The binder covers a mixed surface on a bacterial N-acetyltransferase domain-containing protein: an acidic helix, strands with exposed hydrophobic side chains, and loops bearing a tyrosine among more acidic residues. The binder is a 63-residue minibinder with two helices. Every structure and every effect on binding described here comes from computational prediction, not measurement.

Target sequence: MVSIIQMKLEDSYRIHDIDRSETIDLIYKCKNGVLEEITAGHECPNWKEDDYYEIISRYEYELKNGGTAFGAYNGDKLVGFGVLAHKFRGKENNQLQIDLMYVTREYRRQGIGSQILDALSKVAIQKGAKYLYISSTETNSAVKFYSSYGSTITSEIDEELFEKEPYDIHMIKKL

Starting binder sequence: VEEKLEYMRRLEARIAEVERKIEENRGKEGYQIILKRELAKLERMFDKTLVEYVMEVEEALNN

Predicted complex (target, then binder):
């Protein structure tokens, strides 16, 4: 039984429970608003300690600045989490970013990611956001997940997020 | 201070490994994108840590 619970700053250590490893067979590249499929054939290993350190740092930064996190728990084990960033974006200042979104390998494709996004979406609405901004990694799994949640390719690219992650597939979801 | 220096050394080793894979896998467009994303991530992690390291050293010297 998985429970969706709001996470606090002191829960950052739980991120070590996440196994992010995956087989990547297919990635996407966005060309003029259209996705091109590219074969990759790569086993992406789980995070090393350095990577956990960086993810935890990003988690803590957002929570210290007004961001919100929700985690999916099976008992005491964190099996997924997501972070809604604090900064409003977009021309009308009405978009909030999903900064982090992960579901541990064993628990994928069970609707957990959608449940986390539902919780984050409610907070975004309460804060006055009209859209979620999603800078998806280019993998088939990530793009399909966000698309199935109702996200679409955005023509209004956030310049800062694009410069950080030019290979991401930039998407928007109307709340 | 010493922990950040050791962390940066590990990042340098990972950067070198990714750079080698990029060279060894020329022509594999999908894998090149994955590797270049990883390289950019590691370089950002290194640069961020370098700034923090310099600040810590300066604080220690000015203690």
């Amino acid at each position: 039984m998985v429970s969706i619970i709001q996470m606090k700053l002191e829960d950052s250590y739980r991120i070590h429970d996440i196994d992010r490893s995956e087989t990547i067979d297919l990635i996407y590249k966005c060309k003029n608003g259209v996705l091109e499929e590219i074969t990759a054939g790569h086993e992406c290993p789980n995070w090393k300690e350095d990577d956990y350190y960086e993810i935890i740092s990003r988690y803590e930064y957002e929570l210290k600045n007004g961001g919100t996190a929700f985690g999916a728990y099976n008992g005491d084990k964190l099996v997924g989490f997501g972070v809604l960033a604090h900064k409003f974006r977009g021309k009308e200042n009405n978009q909030l970013q999903i900064d982090l979104m992960y579901v541990t390998r064993e628990y994928r494709r069970q609707g957990i990611g959608s449940q986390i996004l539902d919780a984050l979406s409610k907070v975004a609405i309460q804060k006055g956001a009209k859209y979620l901004y999603i800078s998806s990694t280019e993998t088939n799994s990530a793009v399909k997940f966000y698309s199935s949640y109702g996200s679409t390719i955005t023509s209004e690219i956030d310049e800062e997020l694009f410069e950080k992650e030019p290979y991401d597939i930039h998407m928007i979801k109307k709340l | 201070v010493e922990e950040k220096l050791e962390y940066m050394r590990r990042l340098e080793a990972r950067i070198a490994e990714v750079e080698r894979k990029i060279e060894e896998n020329r022509g594999k467009e999908g894998y090149q994108i994955i590797l270049k994303r990883e390289l950019a991530k590691l370089e950002r992690m290194f640069d961020k840590t370098l700034v923090e390291y310099v600040m810590e050293v300066e604080e220690a010297l000015n203690n």

Each variant is made from, and compared with, the baseline, which is the best design so far. Mutations are always in the binder.

## Variant 1

Problem. What is the expected binding outcome of Arg10Gln/Ile34Leu/Arg44Glu/Glu52Gln? On the first helix, Arg10 forms a salt bridge with target Asp50. On the second, Ile34 packs against target Ile24, Ile27 and His42, Arg44 pairs with target Glu165 and hydrogen-bonds to the Lys164 backbone, and Glu52 has no lasting contact.

Solution. Predicted binding is greatly diminished, and the binder cannot be placed with confidence. Removing positive charges and putting a glutamate near target Glu165 plausibly hurts, though no single mutation can be blamed.

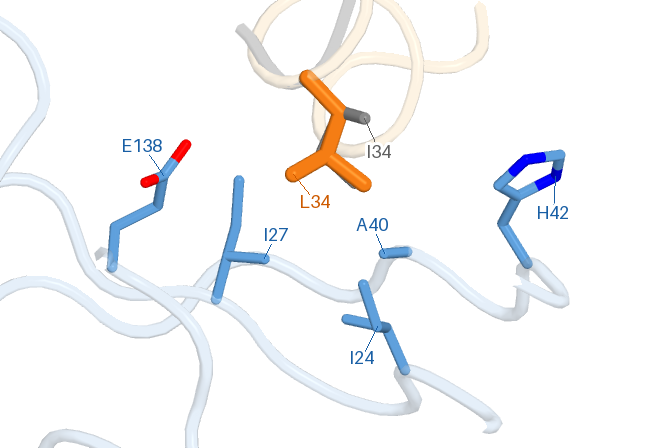
Ile34Leu near target Ile24, Ile27 and His42, with the old side chain in gray, the new one in orange and target residues in blue. Only one of the repeated predictions is pictured each time, with dashes for its possible hydrogen bonds; only those that persist from model to model count as bonds in the text.

## Variant 2

Problem. Should I prioritize Val1Met when choosing which binders to make? Val1, at the binder's N-terminus, makes no persistent contact with the target.

Solution. Yes, predicted binding rises. Met1 also stays clear of the target, so the contacts do not explain the gain. This variant becomes the baseline.

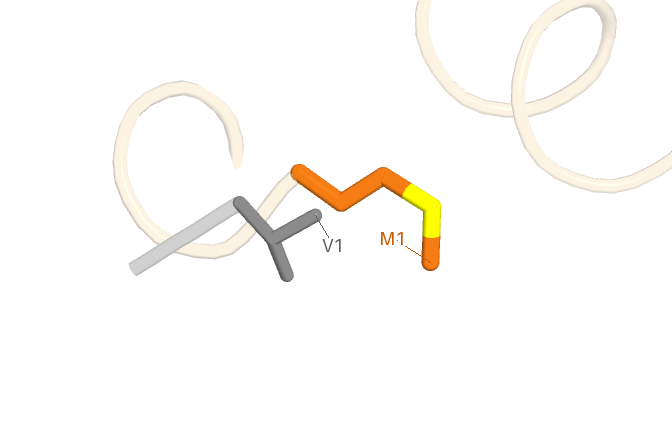
Val1Met, with no target residue close enough to draw.

## Variant 3

Problem. Does Arg14Ile/Glu29Asp/Ile33Tyr/Arg44Phe improve complementarity with the target? Arg14, on the first helix, pairs with target Asp50 and Asp51 and leans on target Lys48. On the second helix, Glu29 pairs with target Lys29 and touches Ile38, Ile33 packs against target Ile27, Glu138 and Tyr167, and Arg44 holds target Lys164 and Glu165.

Solution. No, predicted binding worsens sharply, and no reliable pose emerges. Hydrophobic side chains cannot replace the arginines' salt bridges, a likely cost, though the shorter Asp29 and bulkier Tyr33 may also contribute.

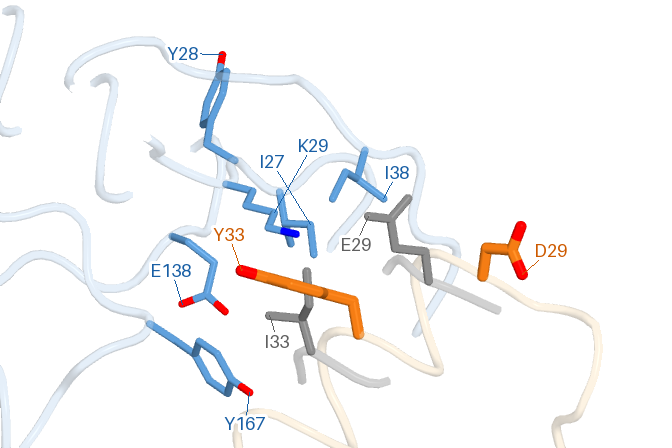
Ile33Tyr and Glu29Asp near target Ile27, Lys29, Ile38 and Tyr167.

## Variant 4

Problem. Report the expected binding outcome of Arg10Tyr relative to the baseline. Arg10 reaches from the first helix to form a salt bridge with target Asp50.

Solution. Binding is likely to be severely impaired. Tyr10 packs against target Glu49 and Asp50 and hydrogen-bonds to the side chain and backbone of Asp50. Binder Lys41 gains contact with target Glu54, but Tyr7 loses target Asp50, Arg14 loses its bridge to target Asp51, and Ile33 loses target Glu138. A neutral ring seems a poor substitute for arginine here, even when it makes contacts of its own.

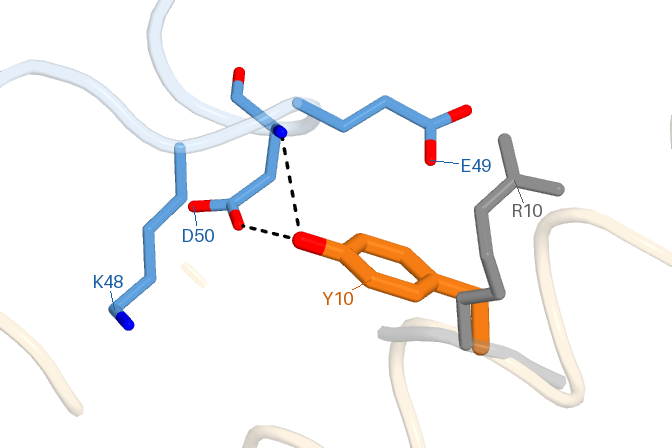
Arg10Tyr beside target Lys48, Glu49 and Asp50.

## Variant 5

Problem. True or false: Tyr31His/Ile33Thr/Lys36Tyr/Arg44Asn would favor binding. All lie on the second helix, where Tyr31 rests on target His42, Ile33 on target Ile27, Glu138 and Tyr167, and Lys36 on target Tyr167, while Arg44 engages target Lys164 and Glu165.

Solution. False; it is predicted to disfavor binding strongly. His31 hydrogen-bonds to the backbone of target Ala40 and Gly41. However, Thr33 keeps only target Ile27 and Tyr167, Tyr36 merely grazes that tyrosine, and Asn44 has no stable partner. Thinner packing and the lost salt bridge probably outweigh the new hydrogen bonds.

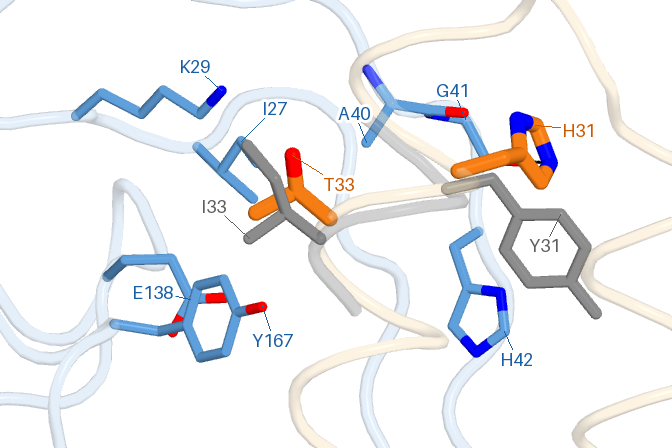
Ile33Thr and Tyr31His near target Ile27, Ala40, Gly41, His42 and Tyr167.

## Variant 6

Problem. What is the expected binding outcome of Ile33Phe/Ile34Leu/Lys36Phe/Lys48Arg? Along the second helix, the isoleucines cover the patch around target Ile27, Lys36 lies against target Tyr167, and binder Lys48 pairs with target Glu54 and hydrogen-bonds to Ser57.

Solution. Binding is probably diminished. Phe33, Leu34 and Phe36 keep the old packing partners, and Phe33 also reaches target Lys29, whose salt bridge with binder Glu29 disappears. Arg48 retains target Glu54 but loses Ser57. The added bulk may disrupt polar contacts, but the individual effects cannot be separated.

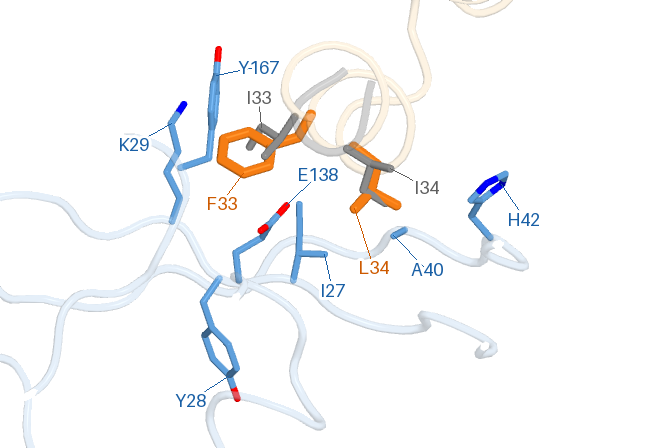
Ile33Phe and Ile34Leu near target Ile27, Lys29, His42 and Tyr167.

## Variant 7

Problem. Should I prioritize Lys41Arg? Lys41, midway along the second helix, forms a salt bridge with target Asp51.

Solution. There is no particular reason to, as predicted binding is about the same. Arg41 bridges target Asp51 and Glu54, while binder Met45 loses its packing on target Asp50. These changes may cancel, and either basic residue appears to serve. The baseline keeps Lys41.

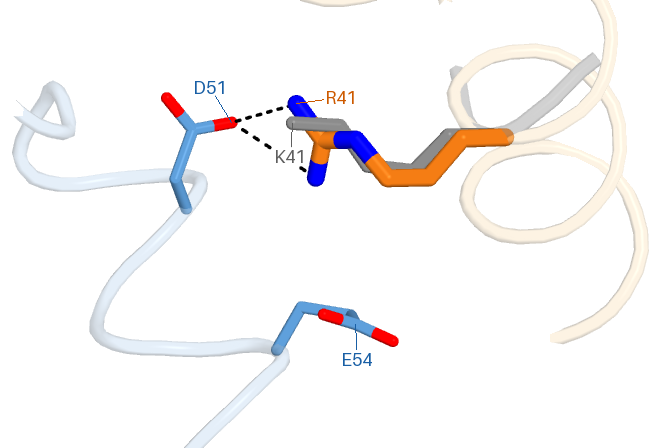
Lys41Arg facing target Asp51 and Glu54.

## Variant 8

Problem. Does Arg14Gln/Tyr31Phe/Ile34Phe/Arg37Ile improve the fit to the target? Arg14 pairs with target Asp50 and Asp51, and Tyr31 and Ile34 both touch target His42, with Ile34 also on Ile24 and Ile27. Arg37, on the second helix, packs against target Thr137 and forms salt bridges with Glu138, Glu165 and Asp168.

Solution. No, predicted binding is far worse, with no dependable placement of the binder. Both acidic regions lose a positive partner, which is a plausible cause, and a ring at position 34 might add crowding.

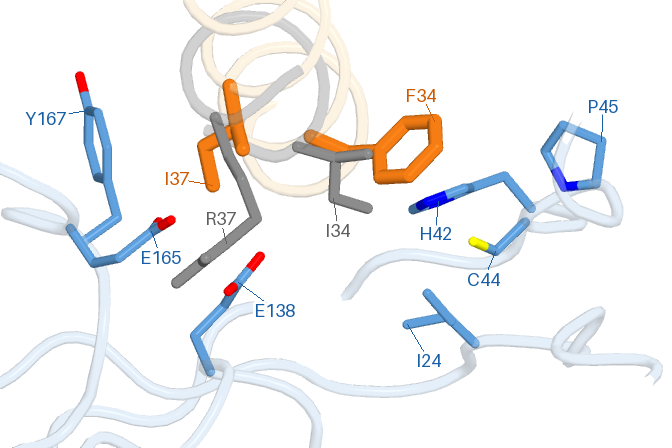
Arg37Ile and Ile34Phe near target Ile24, His42, Glu138 and Glu165.

## Variant 9

Problem. Report the expected binding outcome of Arg26Ala. Arg26 sits in the loop between the binder's helices and has no regular partner on the target.

Solution. Binding is likely comparable to the baseline, which is retained. Ala26 makes no lasting contact either, suggesting that positive charge here contributes little.

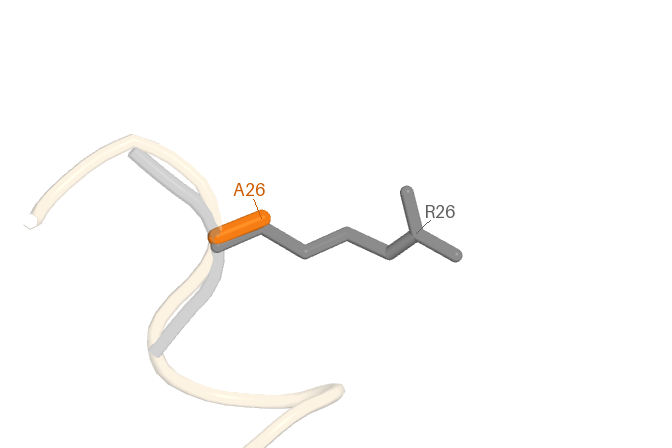
Arg26Ala, with no target residue within drawing range.

## Variant 10

Problem. True or false: Arg10Lys/Gly30Ala/Ile33Val/Met45Ile would favor binding. Arg10 pairs with target Asp50. Gly30, early in the second helix, skims target Ile27, Ile38, Thr39 and Ala40. Ile33 packs on target Ile27, Glu138 and Tyr167, and Met45 on target Asp50 and Glu54.

Solution. False; predicted binding drops steeply and the pose becomes uncertain. Although each swap looks conservative, Ala30 adds a methyl group where space may be tight, and the others shorten the side chain's reach. Which matters most is unresolved.

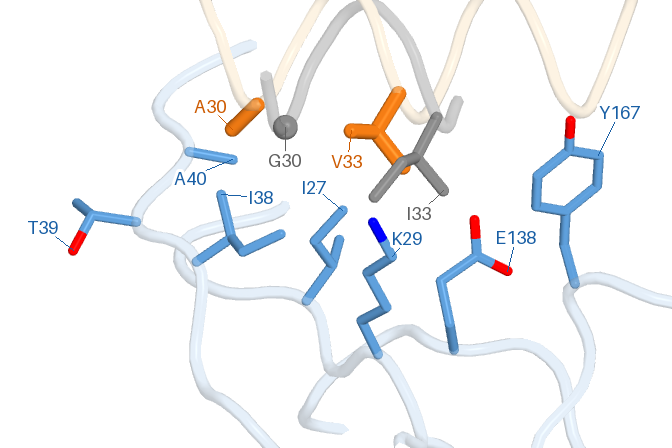
Ile33Val and Gly30Ala near target Ile27, Ile38, Thr39 and Ala40.

## Variant 11

Problem. What is the expected binding outcome of Glu29Asn/Tyr31Asp/Ile33Ala/Arg37Val? On the second helix, Glu29 pairs with target Lys29, Tyr31 touches target His42, Ile33 lies between target Ile27 and Tyr167, and Arg37 engages target Glu138, Glu165 and Asp168.

Solution. Predicted binding is much weaker, and no convincing complex forms in the model. Together these mutations remove charge pairing and hydrophobic bulk, probably leaving too little to anchor this part of the helix.

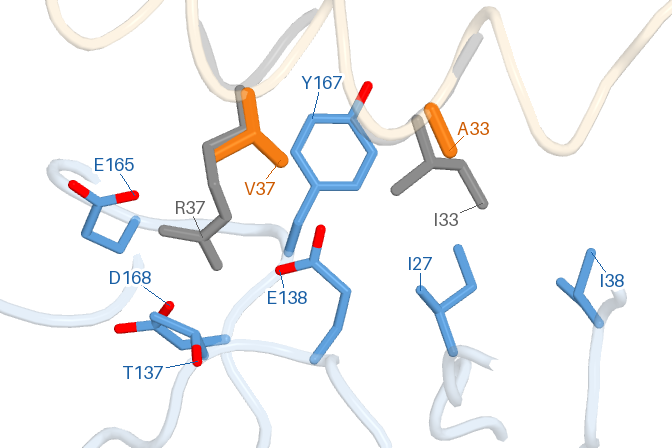
Arg37Val and Ile33Ala, overlaid on the baseline's pose, near target Ile27, Glu138, Glu165 and Asp168.

## Variant 12

Problem. Should I prioritize Arg37Met? Arg37 packs against target Thr137 and Glu138, and its charged tip pairs with target Glu138, Glu165 and Asp168.

Solution. No, deprioritize it; predicted binding falls. Met37 packs on target Glu138 and Tyr167 but forms no salt bridges. Methionine preserves a long, flexible side chain, so this single mutation suggests that the acidic cluster needs the charge as well.

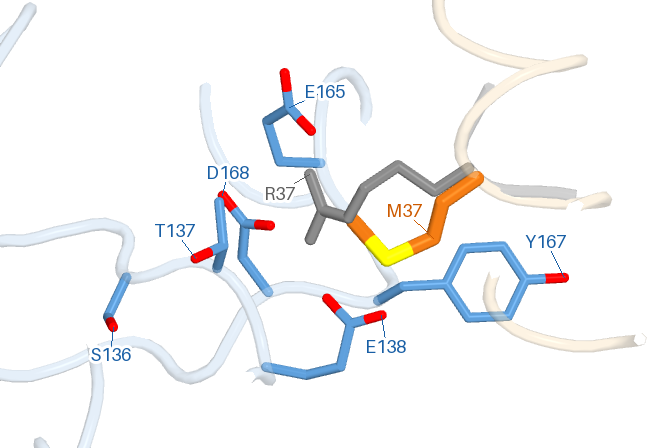
Arg37Met among target Thr137, Glu138, Glu165, Tyr167 and Asp168.

## Variant 13

Problem. Does Tyr31Lys/Arg37Lys/Ala40Asn/Thr49Ala improve complementarity at the interface? Tyr31 rests on target His42, and Arg37 pairs with target Glu138, Glu165 and Asp168. Ala40 and Thr49, also on the second helix, have no sustained target contacts.

Solution. Yes, predicted binding improves, and all four mutations pass into the baseline. Lys37 keeps the bridges to target Glu138 and Asp168, though not Glu165, hydrogen-bonds to Thr137 and packs on Tyr167. Lys31 brushes target Ala40, Gly41 and His42, Asn40 brushes target Pro166 and Tyr167, and Ala49 stays clear. Binder Arg14 and Met45 both lose target Asp50. Lysine evidently can supply the charge at position 37, and the extra positive charge at 31 may suit an acidic target, but neither can be credited alone.

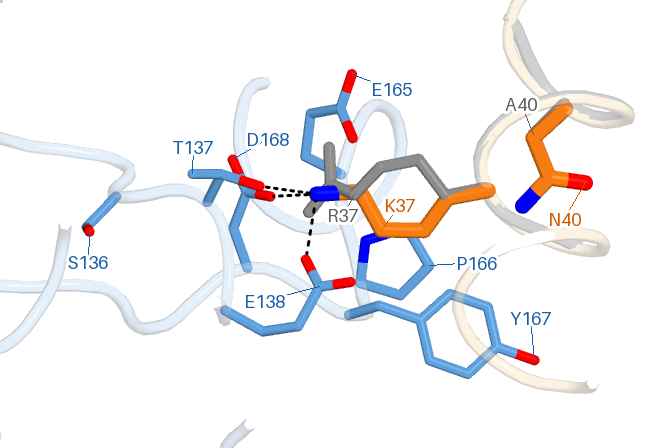
Arg37Lys and Ala40Asn near target Thr137, Glu138, Pro166, Tyr167 and Asp168.

## Variant 14

Problem. Report the expected binding outcome of Tyr7Met. In the baseline, Tyr7 on the first helix packs against target Asp50.

Solution. Binding is likely improved, making this the new baseline. Met7 packs on both target Asp50 and Tyr53. Binder Lys4 gains a hydrogen bond to target Tyr53, and Met45 regains target Asp50. A flexible side chain may settle against the target helix more easily than a rigid ring.

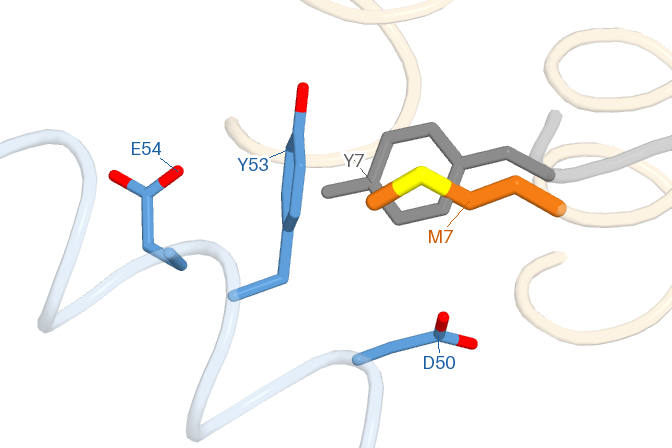
Tyr7Met beside target Asp50, Tyr53 and Glu54.

## Variant 15

Problem. True or false: Glu56Met would favor binding. Glu56 lies late in the second helix, without a consistent target contact.

Solution. False; predicted binding is essentially unaffected, and Glu56 stays. Met56 finds no partner either, probably because this position is outside the interface.

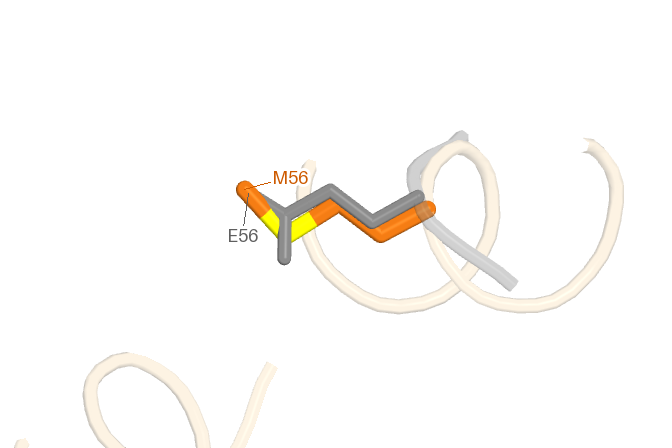
Glu56Met, with no target residue near enough to show.

## Variant 16

Problem. What is the expected binding outcome of Leu35Ser? Leu35, on the second helix, only lightly touches target His42.

Solution. Predicted binding is greatly diminished, with no trustworthy pose, so Leu35 stays. Its slight target contact does not explain so large a loss. Leucine may support the binder's own fold, whereas serine is small, polar and less favorable in a helix.

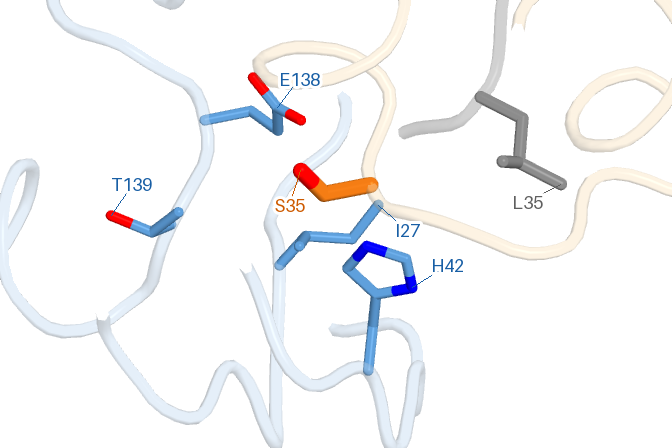
Leu35Ser, overlaid on the baseline's pose, near target Ile27, His42, Glu138 and Thr139.

## What the target wants

The best design is variant 14, carrying Val1Met/Tyr7Met/Tyr31Lys/Arg37Lys/Ala40Asn/Thr49Ala. It has a confidently modelled interface and is predicted to bind far better than the starting design.

Final binder sequence: MEEKLEMMRRLEARIAEVERKIEENRGKEGKQIILKKELNKLERMFDKALVEYVMEVEEALNN

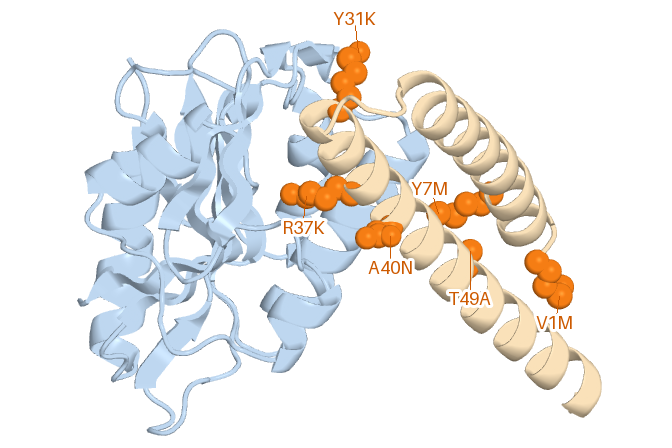
The final complex, with the target in pale blue, the binder in pale orange and side chains that differ from the start as orange spheres.

The predictions favor positive side chains facing the target's acidic groups. Binder Arg10, Arg14, Lys41 and Lys48 meet the helix bearing Asp50, Asp51 and Glu54, while binder Lys37 and Arg44 meet the loops bearing Glu138, Glu165 and Asp168. Single mutations support the need for charge at positions 10 and 37, and position 41 accepts lysine or arginine.

For packing, the predictions favor methionine over tyrosine at position 7, against target Asp50 and Tyr53. The best design also retains Ile33 and Ile34 around target Ile27, Lys36 on target Tyr167, Met45 on the acidic helix, Glu29 opposite target Lys29, and the small Gly30, although these were only changed in combinations.

The modelled results argue against neutralizing the interface's basic residues, resizing its isoleucines along with their neighbors, or replacing Leu35 with serine. Positions 26 and 56 appear tolerant, but a residue with little target contact is not necessarily free to change.